The target is an EF-hand domain-containing protein from Gammaproteobacteria.

Target sequence, possibly a single domain: MYRVTLVCKGLNHSVGSKVSNYILEEFKEHRNWHINPQCKWLNNILKFTSETDFDDDGQATLDEFGDCLVACVEDYCDSKITIESVEKVGRGI

Starting nanobody, numbered sequentially rather than by an antibody scheme: EVQLVESGGGVVQPGGSLRLSCVASRILTSSSMMAWYRQTPGNQRDWLATIGRNDRLYYADSVKGRFTVSRDNAKNTVYLQMNSLRPEDTALYYCRDGNYNYWGQGTLVTVSS

Computed backbone of the complex, before any changes:
Amino acid sequence: MYRVTLVCKGLNHSVGSKVSNYILEEFKEHRNWHINPQCKWLNNILKFTSETDFDDDGQATLDEFGDCLVACVEDYCDSKITIESVEKVGRGI
Amino acid sequence: EVQLVESGGGVVQPGGSLRLSCVASRILTSSSMMAWYRQTPGNQRDWLATIGRNDRLYYADSVKGRFTVSRDNAKNTVYLQMNSLRPEDTALYYCRDGNYNYWGQGTLVTVSS
Repeated sequence: MYRVTLVCKGLNHSVGSKVSNYILEEFKEHRNWHINPQCKWLNNILKFTSETDFDDDGQATLDEFGDCLVACVEDYCDSKITIESVEKVGRGI
Repeated sequence: EVQLVESGGGVVQPGGSLRLSCVASRILTSSSMMAWYRQTPGNQRDWLATIGRNDRLYYADSVKGRFTVSRDNAKNTVYLQMNSLRPEDTALYYCRDGNYNYWGQGTLVTVSS
């Protein structure tokens, strides 16, 4: 199992909390092959984590996160999403 | 509601090949994420392969180099080409739609000497 951590910078500070809540709920409701999704807004940085069976390079998680971001942010073109880490982890309890 | 129908399972000798098909009842696009799993009696389903956005491919170490996932979106179909089959590949094979978290009913593959 792989835990992917994404960092998104460049979002407007006024929308960060709204965006984090939307993405978290979207993953919980509609992308449930992601386990333990977390999304936090702190210091003008949006940080997302989740775990999947297969995403050993973080690209599938980045693509799905980007799709959610595009859906809720009209002026996202200056935002930058990076893969901070991909960790091989054991199955959760 | 999405329906997935797997086919192409059967009995094959070790070293043989099979091609599985999974037909979806929904339109598949380059944004669709589809996966193959297998299950042996008394065990959980094991992930094998994923075809993701823009045909990005992922494989479990146990099948890498032997199995190939592909799709034909015009036919709403995902394929699993299985080569160099071994007795331990004997299982019920499932297709999964990751966008809606639906599963097919499975197709049985038996590899016996």

Nothing here is measured: every structure and every effect on binding is a computed prediction.

## Round 1: Position 50

What does Thr50→Trp, in the binder's CDR2, do to the complex?

Result: It is predicted to destabilize the complex severely. Thr50 rests against the target's Phe54, whereas the tryptophan variant cannot be placed reliably on the target. The large, rigid indole may not fit. The starting design remains the parent sequence, the best so far and the basis for the next mutation.

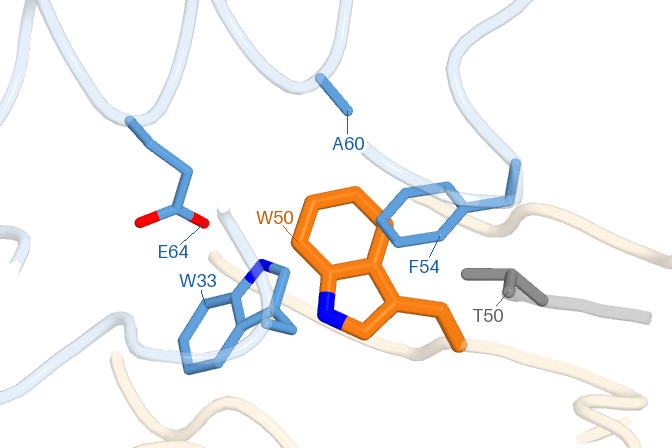
Thr50→Trp near target Trp33, Phe54, Ala60 and Glu64, with the old side chain gray, the new one orange and target residues blue. Each close-up shows one of several predicted models, with close polar atoms joined by dashes; the discussion ignores those that don't recur across predictions.

## Round 2: Position 98

How does Gly98→Arg, in the binder's CDR3, affect binding?

Result: Predicted affinity is much lower, and the mutation is dropped. Gly98 only grazes the target's Trp33, and with arginine no dependable binding mode emerges. A long, charged side chain may be hard to accommodate there.

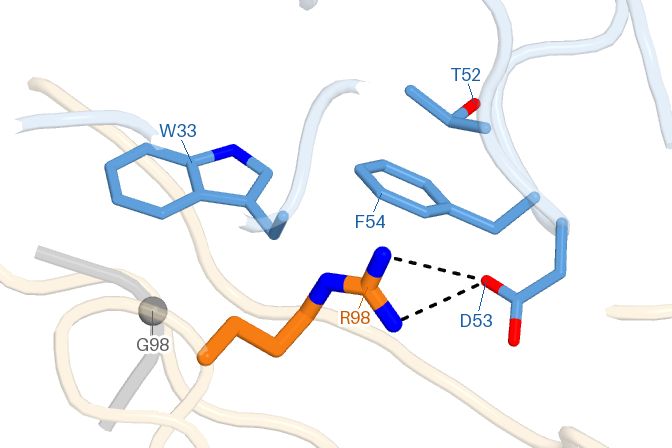
Gly98→Arg with target Trp33, Asp53 and Phe54.

## Round 3: Position 50

What happens with Thr50→Phe in the binder's CDR2?

Result: The modelled interface deteriorates, so Thr50 stays. Threonine's contact with target Phe54 gives way to an uncertain placement of the whole binder. Phenylalanine costs less than tryptophan, consistent with a site that is awkward for rigid rings.

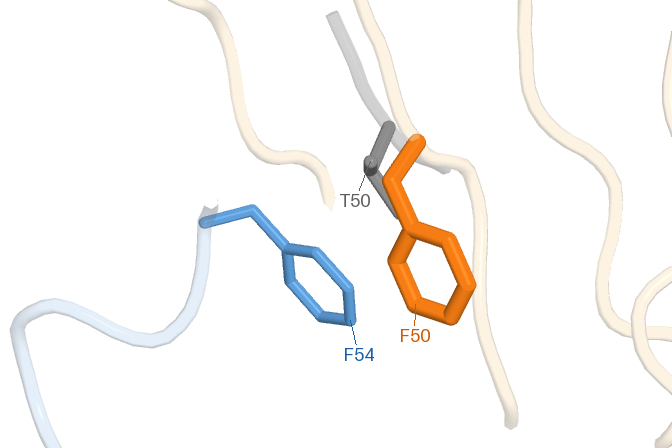
Thr50→Phe beside target Phe54.

## Round 4: Position 58

How does the binder fare with Tyr58→Gln in CDR2?

Result: The mutation is predicted to be very harmful and is discarded. Tyr58 lies against target Phe54 and Ala60 and hydrogen-bonds to the Ala60 backbone. The glutamine variant has no reliable docked position. Its amide can form hydrogen bonds but probably cannot replace the ring's broad packing surface.

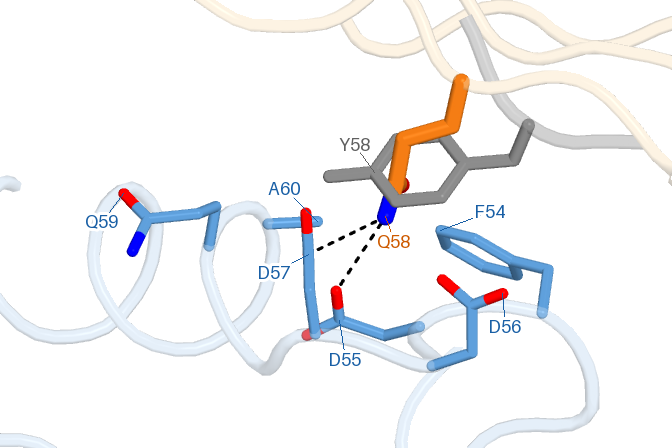
Tyr58→Gln alongside the target segment from Phe54 to Ala60.

## Round 5: Position 98

What is the effect of Gly98→Met in the binder's CDR3?

Result: Predicted affinity is higher, and Met98 joins the parent sequence. Where glycine merely brushes target Trp33, methionine packs against both Trp33 and Phe54. Flexible like arginine but uncharged, it seems well suited to covering these aromatic rings.

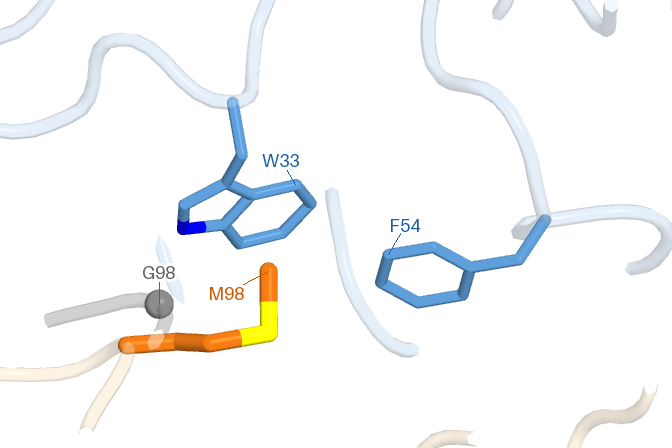
Gly98→Met with target Trp33 and Phe54.

## Round 6: Position 58

What follows from Tyr58→Phe in the binder's CDR2?

Result: This is predicted to destabilize the complex, so tyrosine is retained. Both rings contact target Phe54, but binder Arg53 loses a salt bridge to target Asp63, and binder Arg56 leaves target Gln59. The missing hydroxyl may help position CDR2, although the contacts at position 58 do not show how.

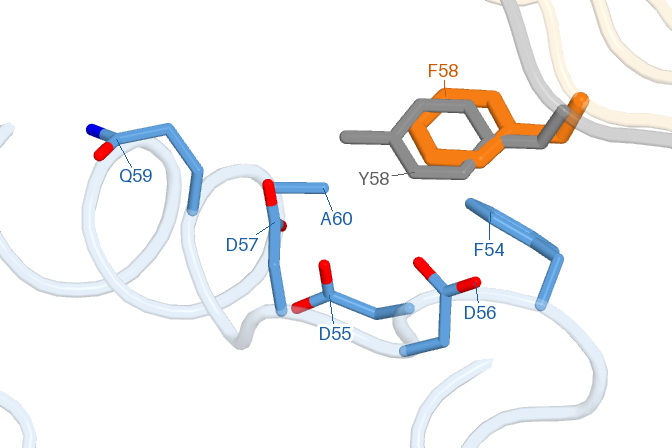
Tyr58→Phe near target Phe54, Gln59 and Ala60.

## Round 7: Position 33

How does the interface respond to Met33→Pro in the binder's CDR1?

Result: The modelled interface improves, and Pro33 is carried forward. Met33 touches target Trp33 and Ala60; proline keeps Trp33 and exchanges Ala60 for Glu64. Binder Arg53 switches its salt bridge from target Asp63 to Glu64, also nearing the like-charged target Arg31, while binder Asn101 loses a hydrogen bond to target Asn32. Proline's compact ring may steady the backbone and allow a better overall fit.

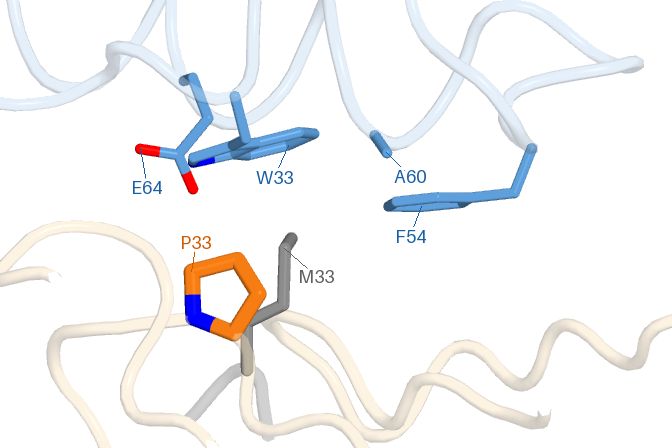
Met33→Pro among target Trp33, Phe54, Ala60 and Glu64.

## Round 8: Position 99

What does Asn99→Tyr in the binder's CDR3 do?

Result: It is predicted to be harmful and is not kept. Asn99 hydrogen-bonds to target Trp33 and Glu64, whereas tyrosine packs against target His30 and Trp33. Binder Tyr37 and Arg96 gain polar contacts with target Asp53, but binder Pro33 and Arg53 stop packing against target Glu64. The small amide's hydrogen bonds appear to be worth more than the added ring.

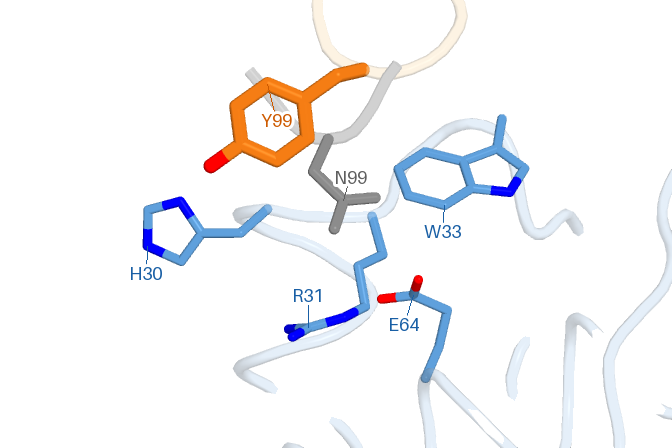
Asn99→Tyr with target His30, Trp33 and Glu64.

## Round 9: Position 58

How does Tyr58→Val in the binder's CDR2 change the complex?

Result: The modelled interface deteriorates sharply, leaving the parent sequence unchanged. Tyr58 now contacts target Phe54 and Ala60 and hydrogen-bonds to Asp55, Asp57 and the Ala60 backbone. With valine, the binder's placement is uncertain. This short, nonpolar side chain presumably can do neither job.

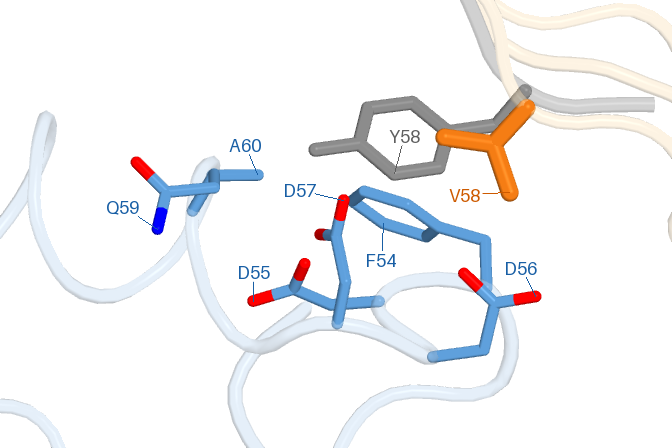
Tyr58→Val beside target Phe54, Asp55, Asp57 and Ala60.

## Round 10: Position 33

What happens with Pro33→Thr in the binder's CDR1?

Result: Predicted affinity is lower, so proline stays. Its packing against target Trp33 and Glu64 is replaced by glancing contacts with target Trp33 and Phe54. Binder Arg53 also stops packing against target Glu64 and Asp67, though binder Tyr37 and Trp47 reach target Asp53. Similar size is apparently not enough without proline's shape and rigidity.

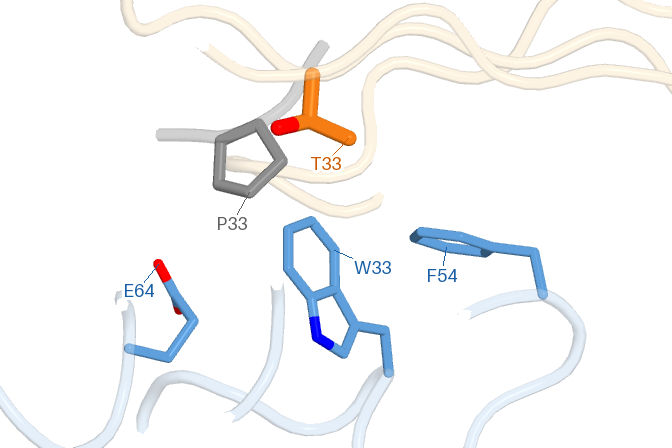
Pro33→Thr near target Trp33, Phe54 and Glu64.

## Round 11: Position 58

What is the effect of Tyr58→Ile in the binder's CDR2?

Result: A large destabilization is predicted, and Tyr58 remains. No trustworthy complex emerges to replace tyrosine's packing and its hydrogen bonds to target Asp55, Asp57 and Ala60. Phenylalanine costs less than glutamine, valine or isoleucine, suggesting that the ring matters most and the hydroxyl adds to it.

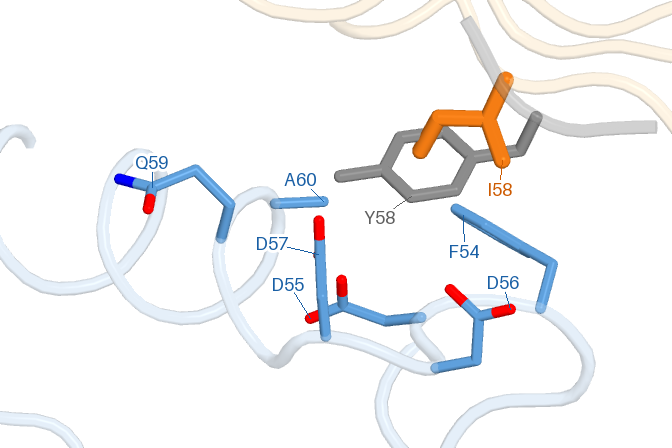
Tyr58→Ile with target Phe54, Asp55, Asp57 and Ala60.

## Round 12: Position 33

How does the binder fare with Pro33→Ala in CDR1?

Result: Predicted affinity falls steeply, and the mutation is set aside. Proline meets target Trp33 and Glu64, but alanine makes no lasting contact, and binder Arg53 loses its salt bridge to target Glu64. New hydrogen bonds from CDR3 to target Asn32 and Trp33 do not compensate. A methyl group is probably too small here.

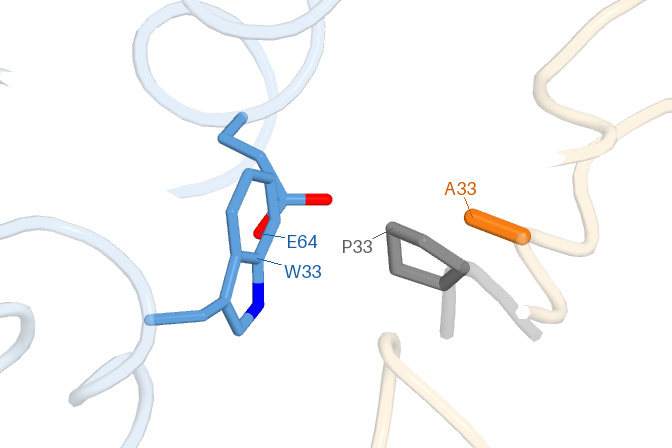
Pro33→Ala beside target Trp33 and Glu64.

## Round 13: Position 54

What follows from Asn54→Phe in the binder's CDR2?

Result: It is predicted to be harmless but no real gain, so the parent sequence keeps Asn54. Asparagine skims target Asp63, and phenylalanine packs against it. Binder Arg96 gains a hydrogen bond to target Asn32, while binder Arg53 and Arg56 lose packing against target Glu64 and Asp63, respectively. These changes may simply cancel.

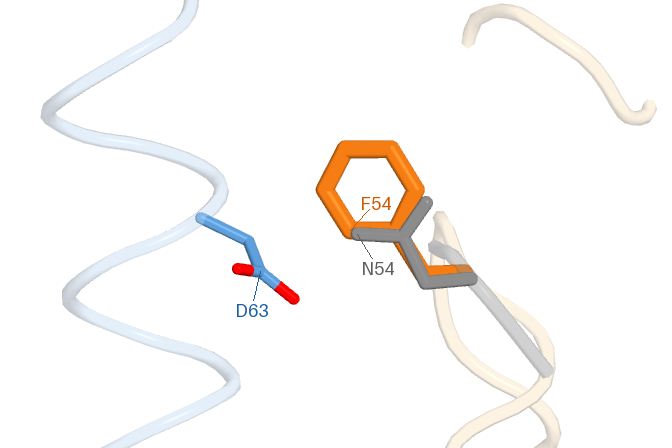
Binder Asn54→Phe next to target Asp63.

## Round 14: Position 33

What does Pro33→Arg in the binder's CDR1 do?

Result: The mutation is predicted to be very harmful and is dropped. Proline sits against target Trp33 and Glu64, while the arginine variant cannot be docked with confidence. Despite the acidic neighbour, this spot seems to favor a snug nonpolar residue over a long cation.

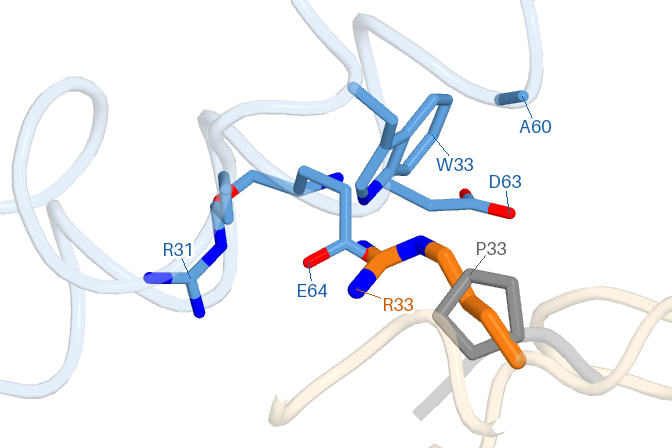
Pro33→Arg laid onto the parent's pose, with target Arg31, Trp33, Asp63 and Glu64.

## Round 15: Position 50

How does the interface respond to Thr50→Met in the binder's CDR2?

Result: The modelled interface improves greatly, and Met50 enters the parent sequence. Threonine reaches only target Phe54, whereas methionine spans target Trp33 and Phe54. Binder Tyr37 gains packing and a hydrogen bond with target Asp53, and binder Arg56 forms a salt bridge with target Asp67. Binder Pro33 loses its contacts, and binder Arg53 leaves target Asp63. Methionine can probably bend into space that rigid rings cannot use, though those were tried in an earlier parent sequence.

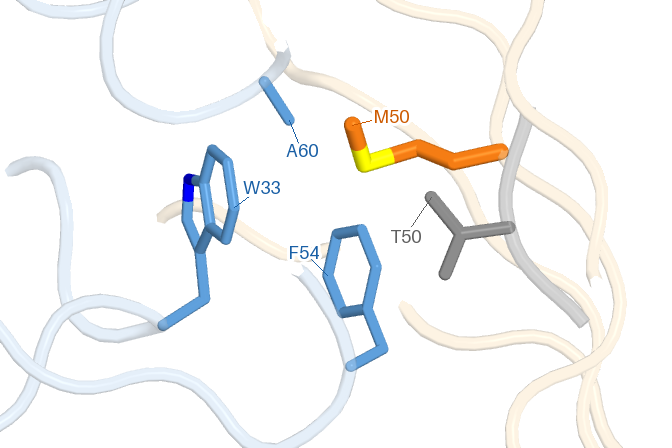
Thr50→Met with target Trp33, Phe54 and Ala60.

## Round 16: Position 53

What happens with Arg53→Ile in the binder's CDR2?

Result: Predicted affinity is lower, so arginine is kept. Arg53 forms a salt bridge with target Glu64 and lies against target Asp67, while isoleucine has no stable contact. Removing the like-charge approach to target Arg31 and gaining a hydrogen bond from binder Asn54 to target Asp67 apparently cannot offset that loss.

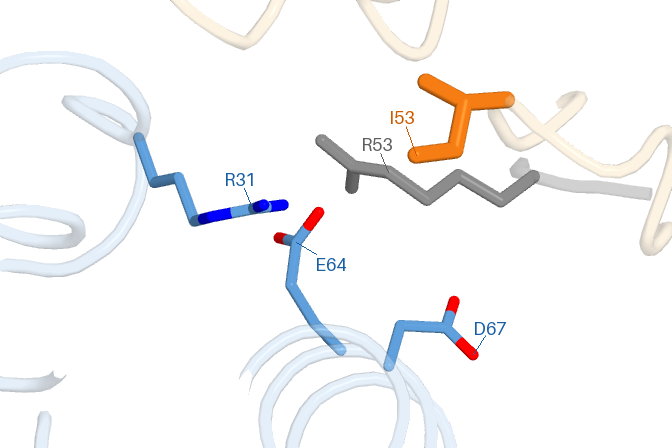
Arg53→Ile near target Arg31, Glu64 and Asp67.

## Round 17: Position 98

How does Met98→Tyr in the binder's CDR3 affect the complex?

Result: It is predicted to destabilize the complex strongly, and Met98 stays. Tyrosine still touches target Trp33 and Phe54, but methionine's backbone-to-backbone hydrogen bond with target Trp33 disappears. Binder Tyr37, Met50 and Arg53 lose packing against target Asp53, Trp33 and Asp67, respectively, although binder Pro33 regains target Trp33. The stiff ring may push its neighbours out of register.

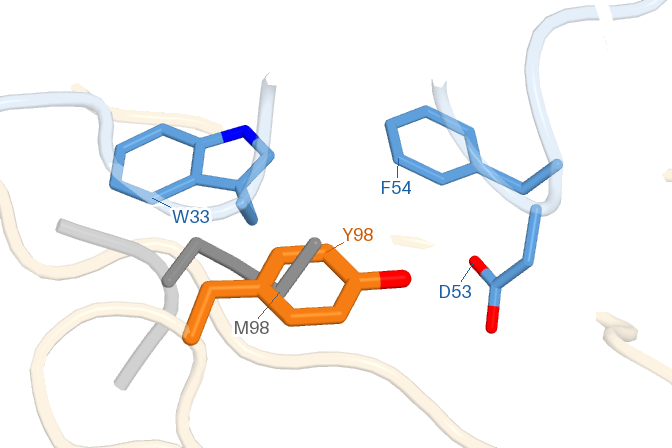
Met98→Tyr among target Trp33, Asp53 and Phe54.

## Round 18: Position 101

What is the effect of Asn101→Asp in the binder's CDR3?

Result: The modelled interface deteriorates, and asparagine is retained. Asn101 rests on target Asn32 and hydrogen-bonds to its backbone, whereas aspartate makes no persistent contact. Packing shifts elsewhere too, with binder Met50 leaving target Trp33. Aspartate has nearly the same shape, so its charge or its inability to donate a hydrogen bond is the likely cause.

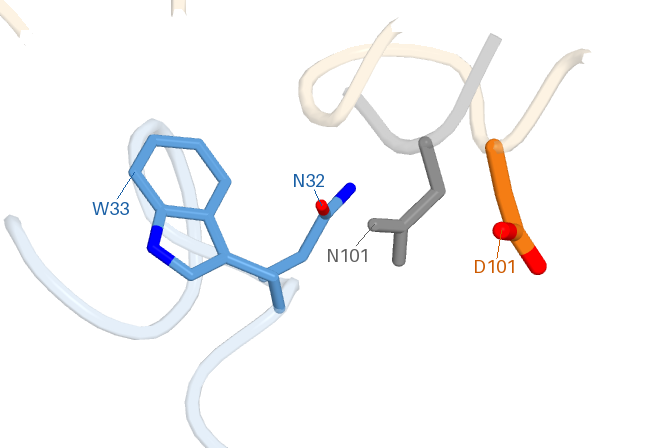
Asn101→Asp beside target Asn32 and Trp33.

## What this target wants

The best design carries Met33→Pro, Thr50→Met and Gly98→Met. Its interface is modelled with confidence, and its predicted affinity is much higher than the starting nanobody's.

Final sequence: EVQLVESGGGVVQPGGSLRLSCVASRILTSSSPMAWYRQTPGNQRDWLAMIGRNDRLYYADSVKGRFTVSRDNAKNTVYLQMNSLRPEDTALYYCRDMNYNYWGQGTLVTVSS

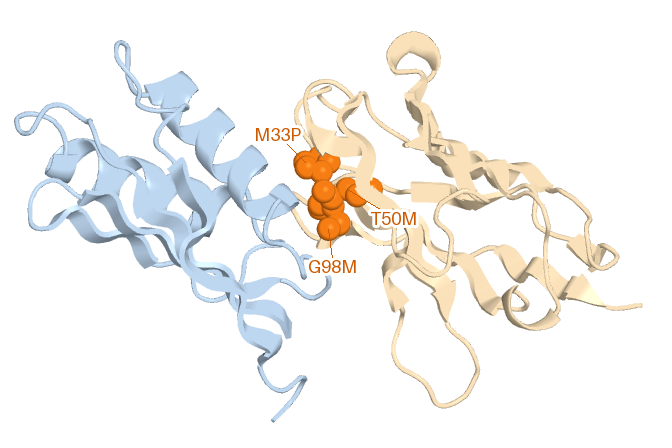
The final complex, with the target pale blue, the binder pale orange and side chains that differ from the start as orange spheres.

The predictions favor flexible, nonpolar side chains over the target's Trp33 and Phe54, supplied by binder Met50 and Met98 with framework Trp47 beside them. They favor tyrosine at binder position 58, which ends up packing against target Ala60 and hydrogen-bonding to Asp63. Proline is the best residue tried at binder position 33, perhaps for shaping the loop, since it has no steady contact in the final model.

Around this core, the models favor polar partners. Binder Arg53 and Arg56 pair with Glu64 and Asp67 on the target's acidic helix, and binder Tyr37 and Arg96 engage target Asp53. Binder Asn99, Tyr100 and Asn101 hydrogen-bond along target His30 and Asn32, with asparagine preferred to the alternatives tried at 99 and 101.

On the binder, the predictions argue against aromatic rings at 50, 98 or 99, arginine at 33 or 98, alanine or threonine at 33, and aspartate at 101. They also discourage giving up the ring or hydroxyl of Tyr58, or the long, positive side chain of Arg53.